The target was the DNA mismatch repair protein MutT from Thalassospira.

Target sequence: MAGPIFGTPRMGQSYNVQDCVYAVIKRENGDVAVARTPKGIVLLGGGVEDGESERDALYREAYEESGYRAHILSRLGFASQYVNNAAKDRFRLKRATFFLCELTEKIGPPVDQDHELLWLPYKEAHESLIRPFHRWALEFVR

Starting minibinder sequence: SIDEFLKEYVERIMKAKPEEVGKVMKEFIEEIEKYGKEKKKKYVRAFIRHLVKVDVDELLELKKANPDAFEEFFEYLRKVL

Co-folded model of the target and the binder:
């Protein structure tokens, strides 16, 4: 089913569709897991590979970006966002499923060099997330 | 398929005798070093997809028995991605 759409497509611009998954993670003290990247603060997650299920993609991305095994508790919803990266000539419509998750065992060091796991209080995480559809998803655990 | 191939490699690591884990990991590295940058990333992602699904207690026990091999291996994965 369609969910909300964030961002504004540029007229005449072709967009590549990217199916994504993201994890909304809140621990008992109220902190939310996010990743610091060169572009800003984002939820853990990323693109679903060809032939990969959404759940497998979520588990893989959680390890790559945090070093942790993840456990999916429930599906929160679906939302899409247009992302314009004119500097890289990259225009994507990200179509994302969001899951409520927890991080469980640390398997090893994260392997995605562009991502640094941070735990932020809910309000700071919400204010810092650079993607509107990530902020929308985080509101499910306010 | 790439997926089935990497699933089998993960299984080989998990079933390897402790003293042979590093050898199996080096064989994997040598195999995927044959490929260009983008294909290596696909192989590493497929490997990770299966690695995160193994029995975690068994994985952590194997890692504890082979700390240098796992450290070198994770450094390789980080280099590729």
């Amino acid at each position: 089913m369609a969910g909300p759409i964030f961002g504004t497509p540029r007229m005449g611009q072709s967009y590549n569709v990217q199916d994504c998954v993201y994890a909304v993670i809140k621990r008992e003290n109220g902190d939310v897991a996010v990743a610091r990247t060169p572009k800003g603060i984002v939820l853990l997650g990323g693109g679903v590979e060809d032939g990969e299920s959404e759940r497998d993609a979520l588990y893989r991305e959680a390890y790559e970006e945090s070093g942790y095994r993840a456990h999916i508790l429930s599906r929160l919803g679906f939302a899409s966002q247009y992302v314009n990266n004119a500097a890289k000539d990259r225009f994507r419509l990200k179509r994302a499923t969001f899951f409520l998750c927890e991080l469980t065992e640390k398997i090893g060091p994260p392997v995605d060099q562009d991502h640094e796991l941070l735990w932020l209080p809910y309000k700071e995480a919400h204010e810092s997330l650079i993607r509107p559809f990530h902020r929308w998803a985080l509101e499910f655990v306010r | 398929s790439i997926d089935e191939f990497l699933k089998e490699y993960v299984e080989r690591i998990m079933k390897a005798k402790p003293e042979e884990v590093g050898k199996v990991m080096k064989e994997f590295i040598e195999e995927i070093e044959k490929y260009g940058k983008e294909k290596k990333k696909k192989y590493v992602r497929a490997f990770i997809r299966h690695l995160v699904k193994v029995d975690v207690d068994e994985l952590l026990e194997l890692k504890k028995a082979n700390p240098d091999a796992f450290e070198e291996f994770f450094e390789y994965l980080r280099k590729v991605l």

Every structure and effect described here came from computational prediction, and none was confirmed by experiment.

The first design combined Val52Ala, Leu60Asn and Leu81Gln, and the predicted result was a loss of binding. The binder's Val52 had rested against the target's Tyr59 and Tyr63, but the shorter alanine reached only Tyr59. Gln81 kept leucine's contact with target Val111 and lost the one with Glu64, while position 60 gave up a marginal contact. Thinner hydrophobic packing was a plausible cause, though no single edit could be blamed. The starting sequence remained the working design.

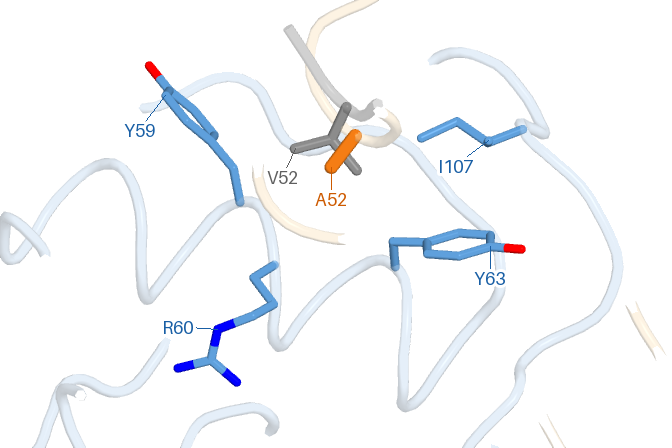
Val52Ala beside target Tyr59, Arg60, Tyr63 and Ile107, with the old side chain in gray, the new one in orange and target residues in blue. Dashes in these pictures mark polar contacts in a single prediction; the text follows the consensus of the predictions, so the two can differ.

Next came Glu72Asp; relative to the working design, predicted binding was about unchanged. The edit kept the negative charge and shortened a side chain in the binder's fifth helix. Neither version made lasting contact with the target, and the edit was not kept.

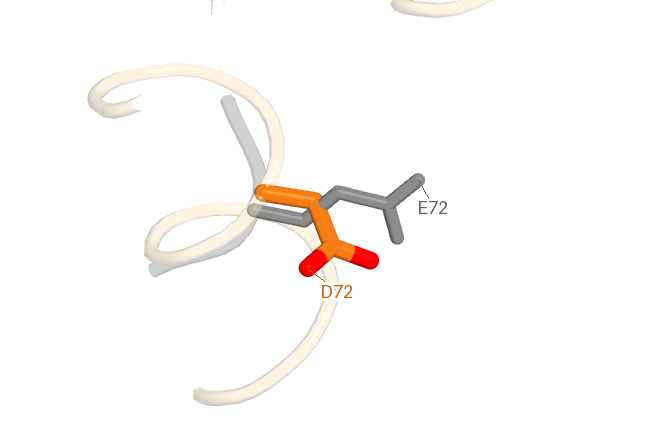
Glu72Asp, with no target residue close enough to be drawn.

Val56Pro seemed to matter little for modelled binding. In the binder's fourth helix, proline lay against the target's Arg69 and Glu105 just as valine had, and binder Val52 picked up a contact with target Ile107. One compact, nonpolar side chain apparently served as well as the other. Valine stayed.

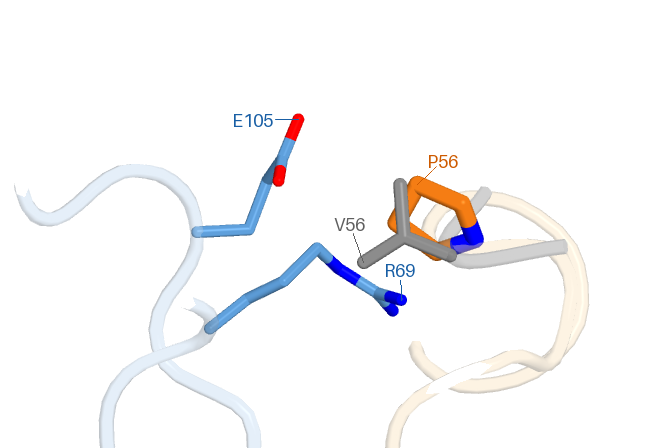
Val56Pro with target Arg69 and Glu105.

Per the model, Val56Glu probably lowered affinity for the target. A glutamate here might have paired with the target's Arg69, but it lost that contact and sat close to Glu105 instead. Repulsion between the negative charges could explain why this position tolerated proline better than glutamate. The edit was dropped.

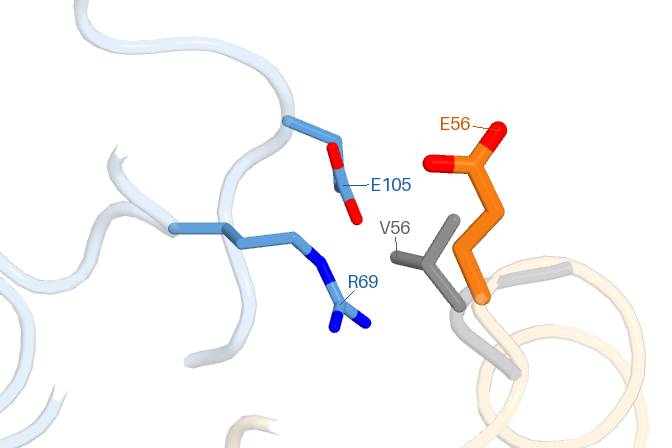
Val56Glu with target Arg69 and Glu105.

Carrying Lys17Asn, Val56Pro and Val80Lys, the binder formed a weaker predicted interaction than the working design did. Pro56 again met the target's Arg69 and Glu105, while binder positions 17 and 80 had no stable hold on the target before or after. Since proline alone had been neutral, suspicion fell on the other edits or on the combination, but the contacts offered no explanation. None was kept.

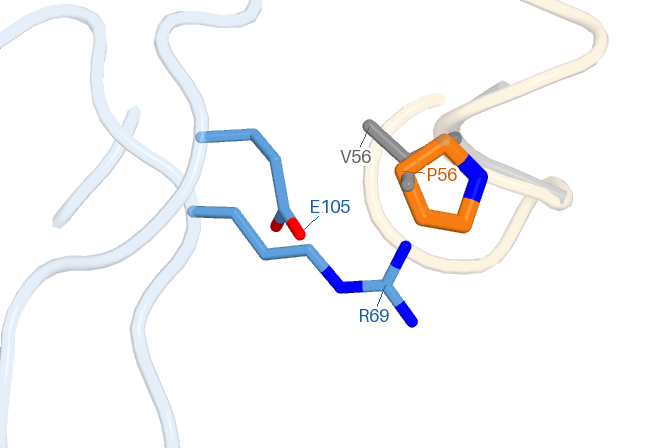
Val56Pro in the combined design, beside target Arg69 and Glu105.

Taken on its own, Ile48Pro appeared to strongly disfavor binding in the prediction. Ile48, in the binder's third helix, had nestled against the target's Arg60, Tyr63 and Glu64. With proline there, the binder could no longer be placed reliably. Proline lacks the backbone hydrogen that a helix needs, so it may have distorted the helix as well as removing the packing.

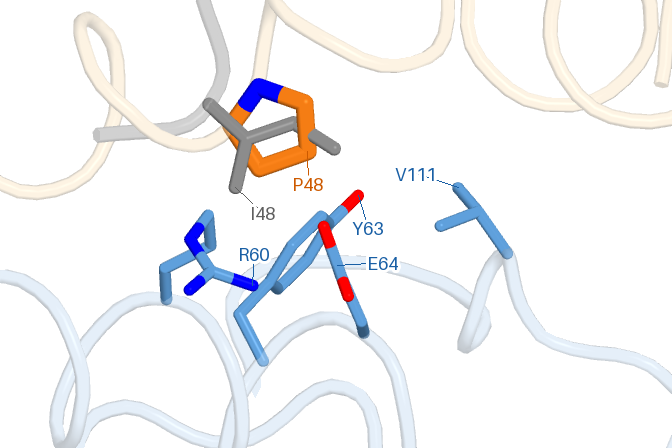
Ile48Pro with target Arg60, Tyr63, Glu64 and Val111.

When the binder took on Ile48Arg instead, the result was a large predicted loss of binding. Again no dependable arrangement of the complex emerged. Arginine suits helices, so backbone strain was unlikely to explain both results. More probably the site needed isoleucine's hydrophobic bulk, and a long, charged side chain fitted poorly beside the target's Arg60. Ile48 stayed.

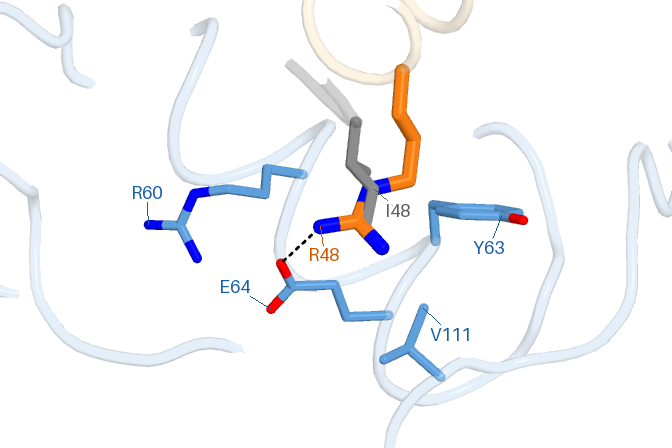
Ile48Arg with target Arg60, Tyr63, Glu64 and Val111.

The next design brought Val52Tyr, Val56Tyr and Arg78Val; against the working design, computed binding deteriorated sharply. The binder's small valines became bulky rings, and it lost the arginine that had lain along the target's Val111 and Gln113. Crowding was a reasonable guess, but the complex was too uncertain to show new contacts, and all three edits were set aside.

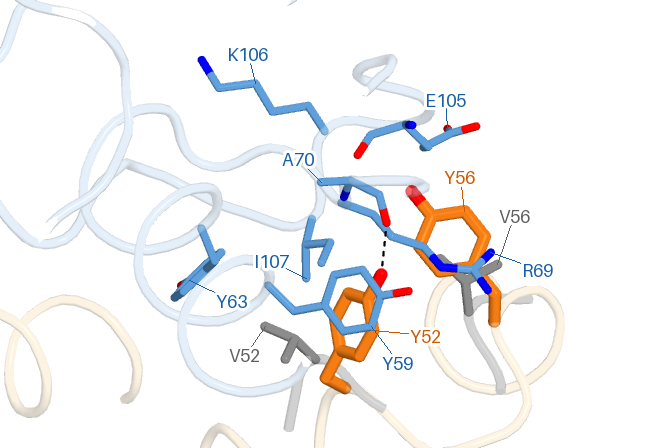
Val52Tyr and Val56Tyr near target Tyr59, Tyr63, Arg69, Glu105 and Ile107.

Leu81Phe seemed to help predicted binding a great deal. At the binder's C-terminus, leucine had touched the target's Glu64 and Val111, and phenylalanine kept those contacts while extending to Asp112. Elsewhere, binder Arg45 formed a salt bridge with target Glu64, binder Ile48 reached target Val111, and binder Arg78 met target Pro109. The broad, flat ring probably filled the space beside this target loop better and helped its neighbors settle. This became the working design.

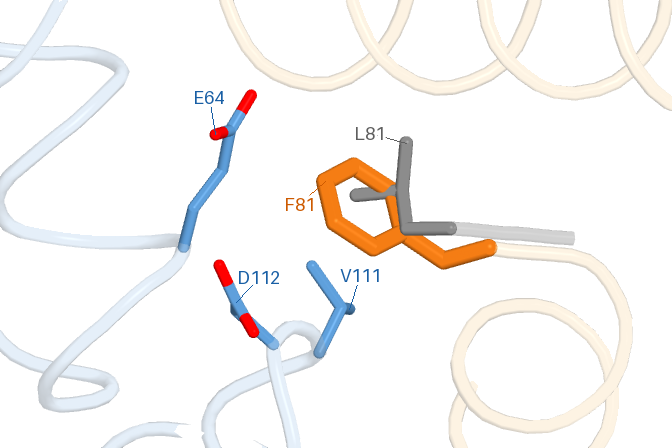
Leu81Phe with target Glu64, Val111 and Asp112.

According to the model, combining Val52Tyr, Arg78Phe and Phe81Leu probably cut affinity steeply. No trustworthy placement was found. Besides undoing the previous gain, the design removed binder Arg78, which had been hydrogen bonding to the target's Gln113 and the backbone of Pro110, something a phenylalanine side chain cannot do. It also put a large ring back at binder position 52. Any of these could have contributed, and none was adopted.

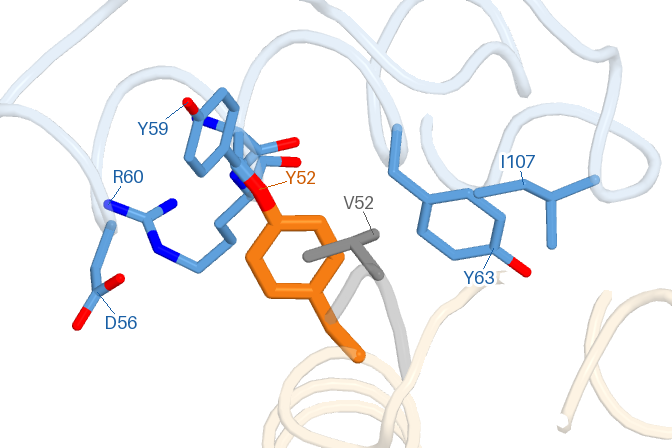
Val52Tyr among target Asp56, Tyr59, Arg60, Tyr63 and Ile107.

With Arg45Lys, Val52Ala and Val56Ser, the binder's modelled interaction was much weaker than the working design's. Lys45 kept the salt bridge to target Glu49 but lost the one to Glu64, along with the packing against Arg60. Ala52 again fell short of target Tyr63. New contacts did appear, including hydrogen bonds from Ser56 to the target's Arg69 and Glu105, but they apparently could not make up for the losses. The working design stood.

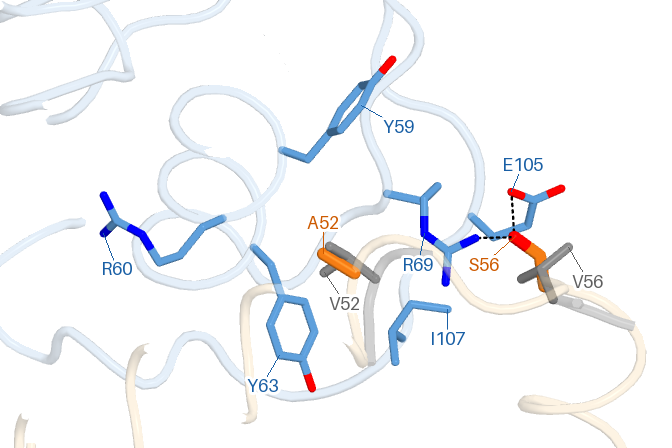
Val52Ala and Val56Ser near target Tyr59, Tyr63, Arg69 and Glu105.

Taken together, Val52Tyr, Lys53Tyr and Phe74Val appeared to weigh heavily against predicted binding. The binder's Lys53 had formed a salt bridge with target Asp56, and its Phe74 had covered target Gly108 and Pro109. The edits removed that charge and that ring while enlarging position 52. With the binder's placement left in doubt, their effects could not be separated, and all were discarded.

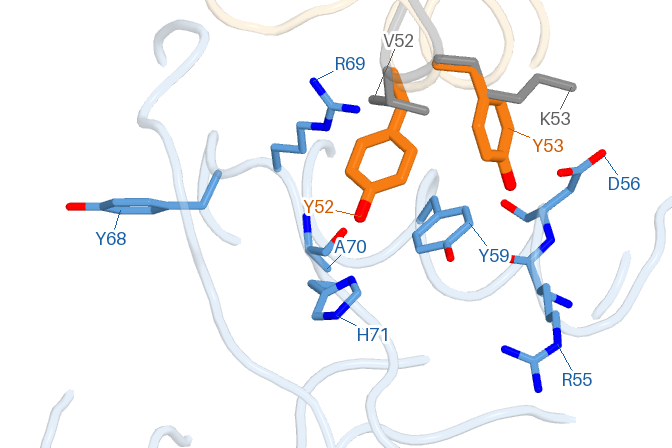
Val52Tyr and Lys53Tyr laid onto the earlier design's pose, near target Arg55, Asp56, Tyr59 and Arg69.

When the binder took on Leu6Gly, Arg12Lys and Met25Gln, the result was an improvement in predicted binding. These positions lay in its first two helices and made no consistent contact with the target in either form. At the interface, binder Arg78 merely stopped packing against target Gln113, so the contacts did not explain the gain. All three edits joined Phe81 in the working design.

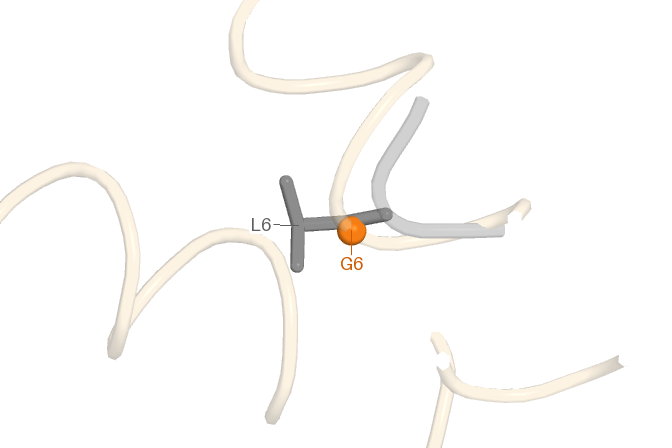
Leu6Gly, with no target residue near enough to be drawn.

Then came Phe81Leu alone; relative to the new working design, predicted binding deteriorated. Leucine still touched the target's Glu64 and Val111 but no longer reached Asp112. The contacts that binder Arg45, Ile48 and Arg78 had gained with phenylalanine also disappeared, although Arg78 returned to target Gln113. This reversal supported the idea that the ring organized the surrounding interface, and Phe81 was retained.

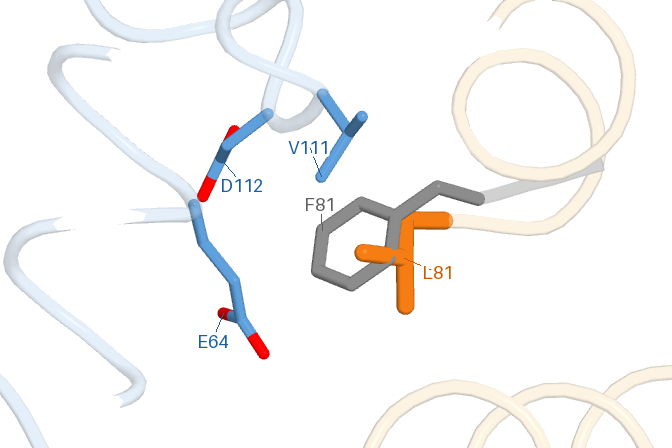
Phe81Leu with target Glu64, Val111 and Asp112.

The combination of Arg49Lys, Lys63Tyr and Phe81Val seemed to hurt modelled binding badly. Lys49 stayed against target Asp56 but lost arginine's salt bridge to Glu52, despite having the same charge. The binder's new Tyr63 gave up lysine's hydrogen bond to the backbone of target Ile107, and Val81 reached only target Val111. The damage may well have been spread across these sites. None of the edits went forward.

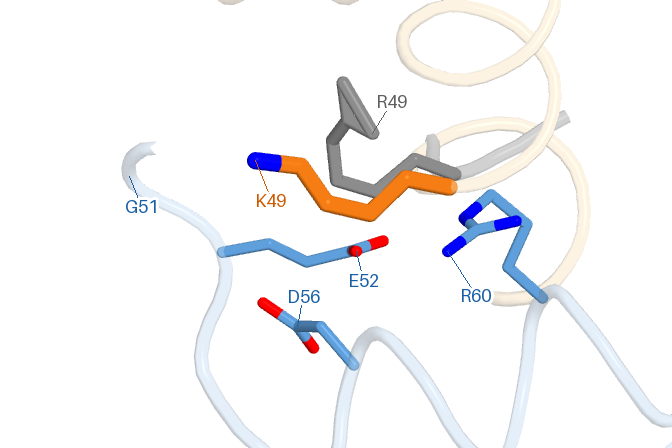
Arg49Lys with target Gly51, Glu52, Asp56 and Arg60.

Per the model, Val52Trp, Val56Tyr and Leu77Ile together probably lowered affinity by a wide margin. The binder found no convincing position on the target. Its Leu77 had only grazed target Val111, which made the enlarged side chains at 52 and 56 the likelier causes. Every design with an aromatic residue at 52 had fared very poorly, though always in company with other edits. This one was dropped too.

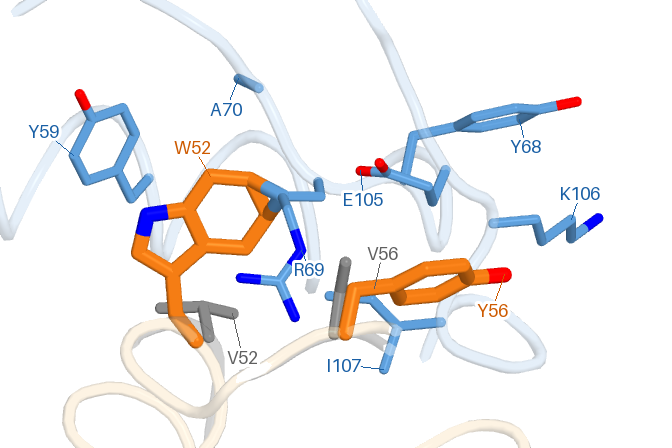
Val52Trp and Val56Tyr near target Tyr59, Tyr68, Arg69, Glu105 and Ile107.

Carrying Arg45Glu, Ile48Phe and Val54Arg, the binder formed a far weaker predicted interaction than the working design did. Glu45 put a negative charge beside the target's Glu49 and Glu64, where arginine had made salt bridges. Phe48 held on to target Tyr63 and Val111 but lost Arg60 and Glu64, while Arg54 hydrogen bonded through its backbone to target Arg69. Charge repulsion was a natural suspect, though it was not tested alone. The edits were rejected.

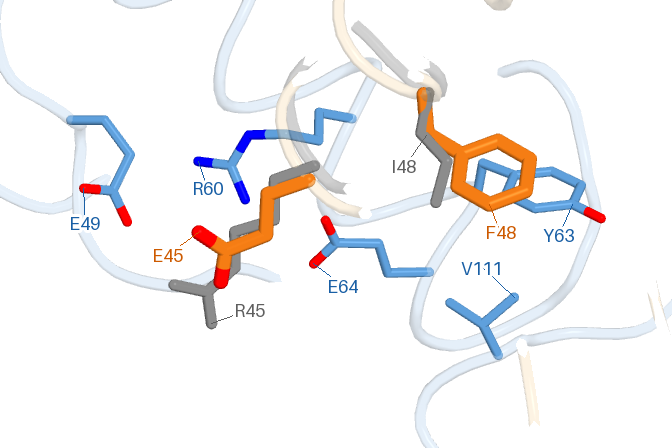
Arg45Glu and Ile48Phe with target Glu49, Arg60, Tyr63, Glu64 and Val111.

On its own, Leu51Tyr appeared to favor binding in the prediction. Leucine, in the binder's third helix, had only brushed the target's Ile107. Tyrosine settled against target Tyr63 and Ile107 and made a hydrogen bond to the Ile107 backbone, so its longer reach and polar tip probably both helped. Binder Leu59 also met target Ile107, and binder Phe74 traded target Gly108 for Tyr63. The gain came even though binder Arg45 lost its salt bridge to target Glu64. Tyr51 entered the working design.

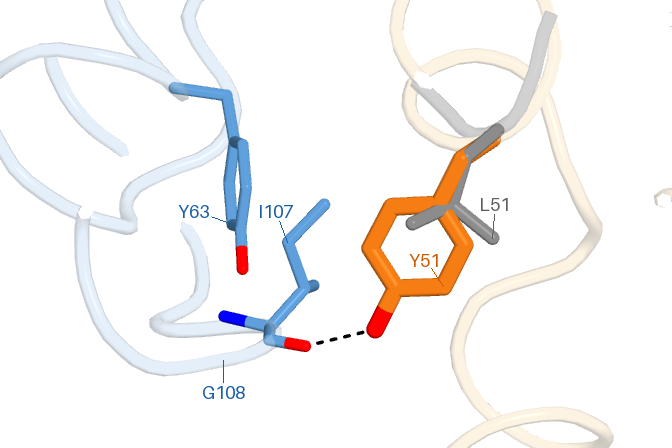
Leu51Tyr with target Tyr63, Ile107 and Gly108.

When the binder took on Arg49Met, the result was a large loss of predicted binding. Methionine still touched the target's Glu52, but it could not form the salt bridge and no longer met Asp56. Binder Arg45 also slipped off target Arg60. Although Arg49 had sat near that positively charged target residue, its pairing with the acidic patch apparently outweighed any repulsion. Arginine was kept.

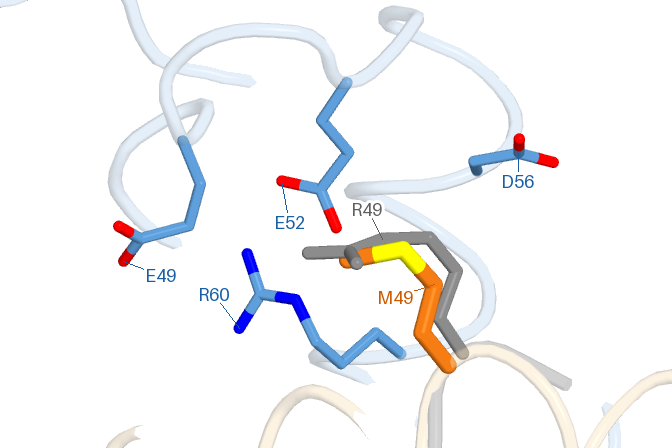
Arg49Met with target Glu49, Glu52, Asp56 and Arg60.

The best design overall carried Leu6Gly, Arg12Lys, Met25Gln, Leu51Tyr and Leu81Phe. It was predicted to bind far better than the starting minibinder, with a confidently modelled interface.

Final sequence: SIDEFGKEYVEKIMKAKPEEVGKVQKEFIEEIEKYGKEKKKKYVRAFIRHYVKVDVDELLELKKANPDAFEEFFEYLRKVF

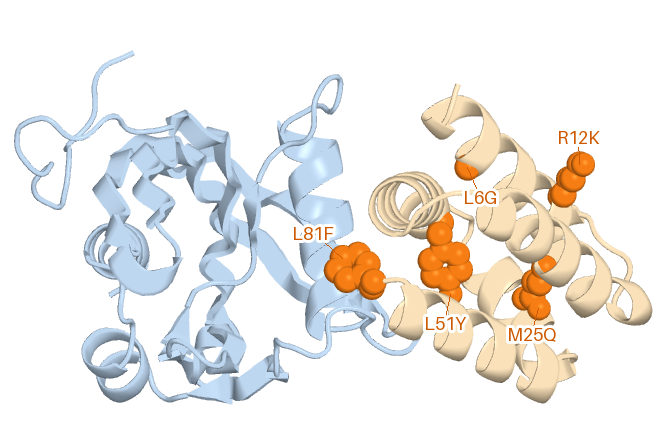
The whole final complex, with the target in pale blue, the binder in pale orange and the side chains that differ from the start as orange spheres.

For this target, the predictions favored a binder whose third helix offered both positive charge and a closely fitted hydrophobic face. The binder's Arg45, Arg49 and Lys53 paired with the target's Glu49, Glu52 and Asp56, respectively, with the clearest evidence for arginine at 49. Binder Ile48 and Val52 supplied branched, nonpolar side chains around the target's Tyr63, and position 56 accepted a compact valine or proline. The gains traceable to single edits came from aromatic rings that reached the target loop running from Ile107 to Asp112: tyrosine at binder position 51 and phenylalanine at 81. The binder's Lys63, Phe74 and Arg78 also held that loop, though they were never edited alone.

The predictions argued against proline or arginine at binder position 48, methionine at 49, glutamate at 56 and a smaller side chain at 81. With less certainty, because the edits came in groups, they also discouraged shrinking or enlarging Val52, putting tyrosine at 56, reversing the charge at 45, and treating lysine as a substitute for arginine at 45 or 49.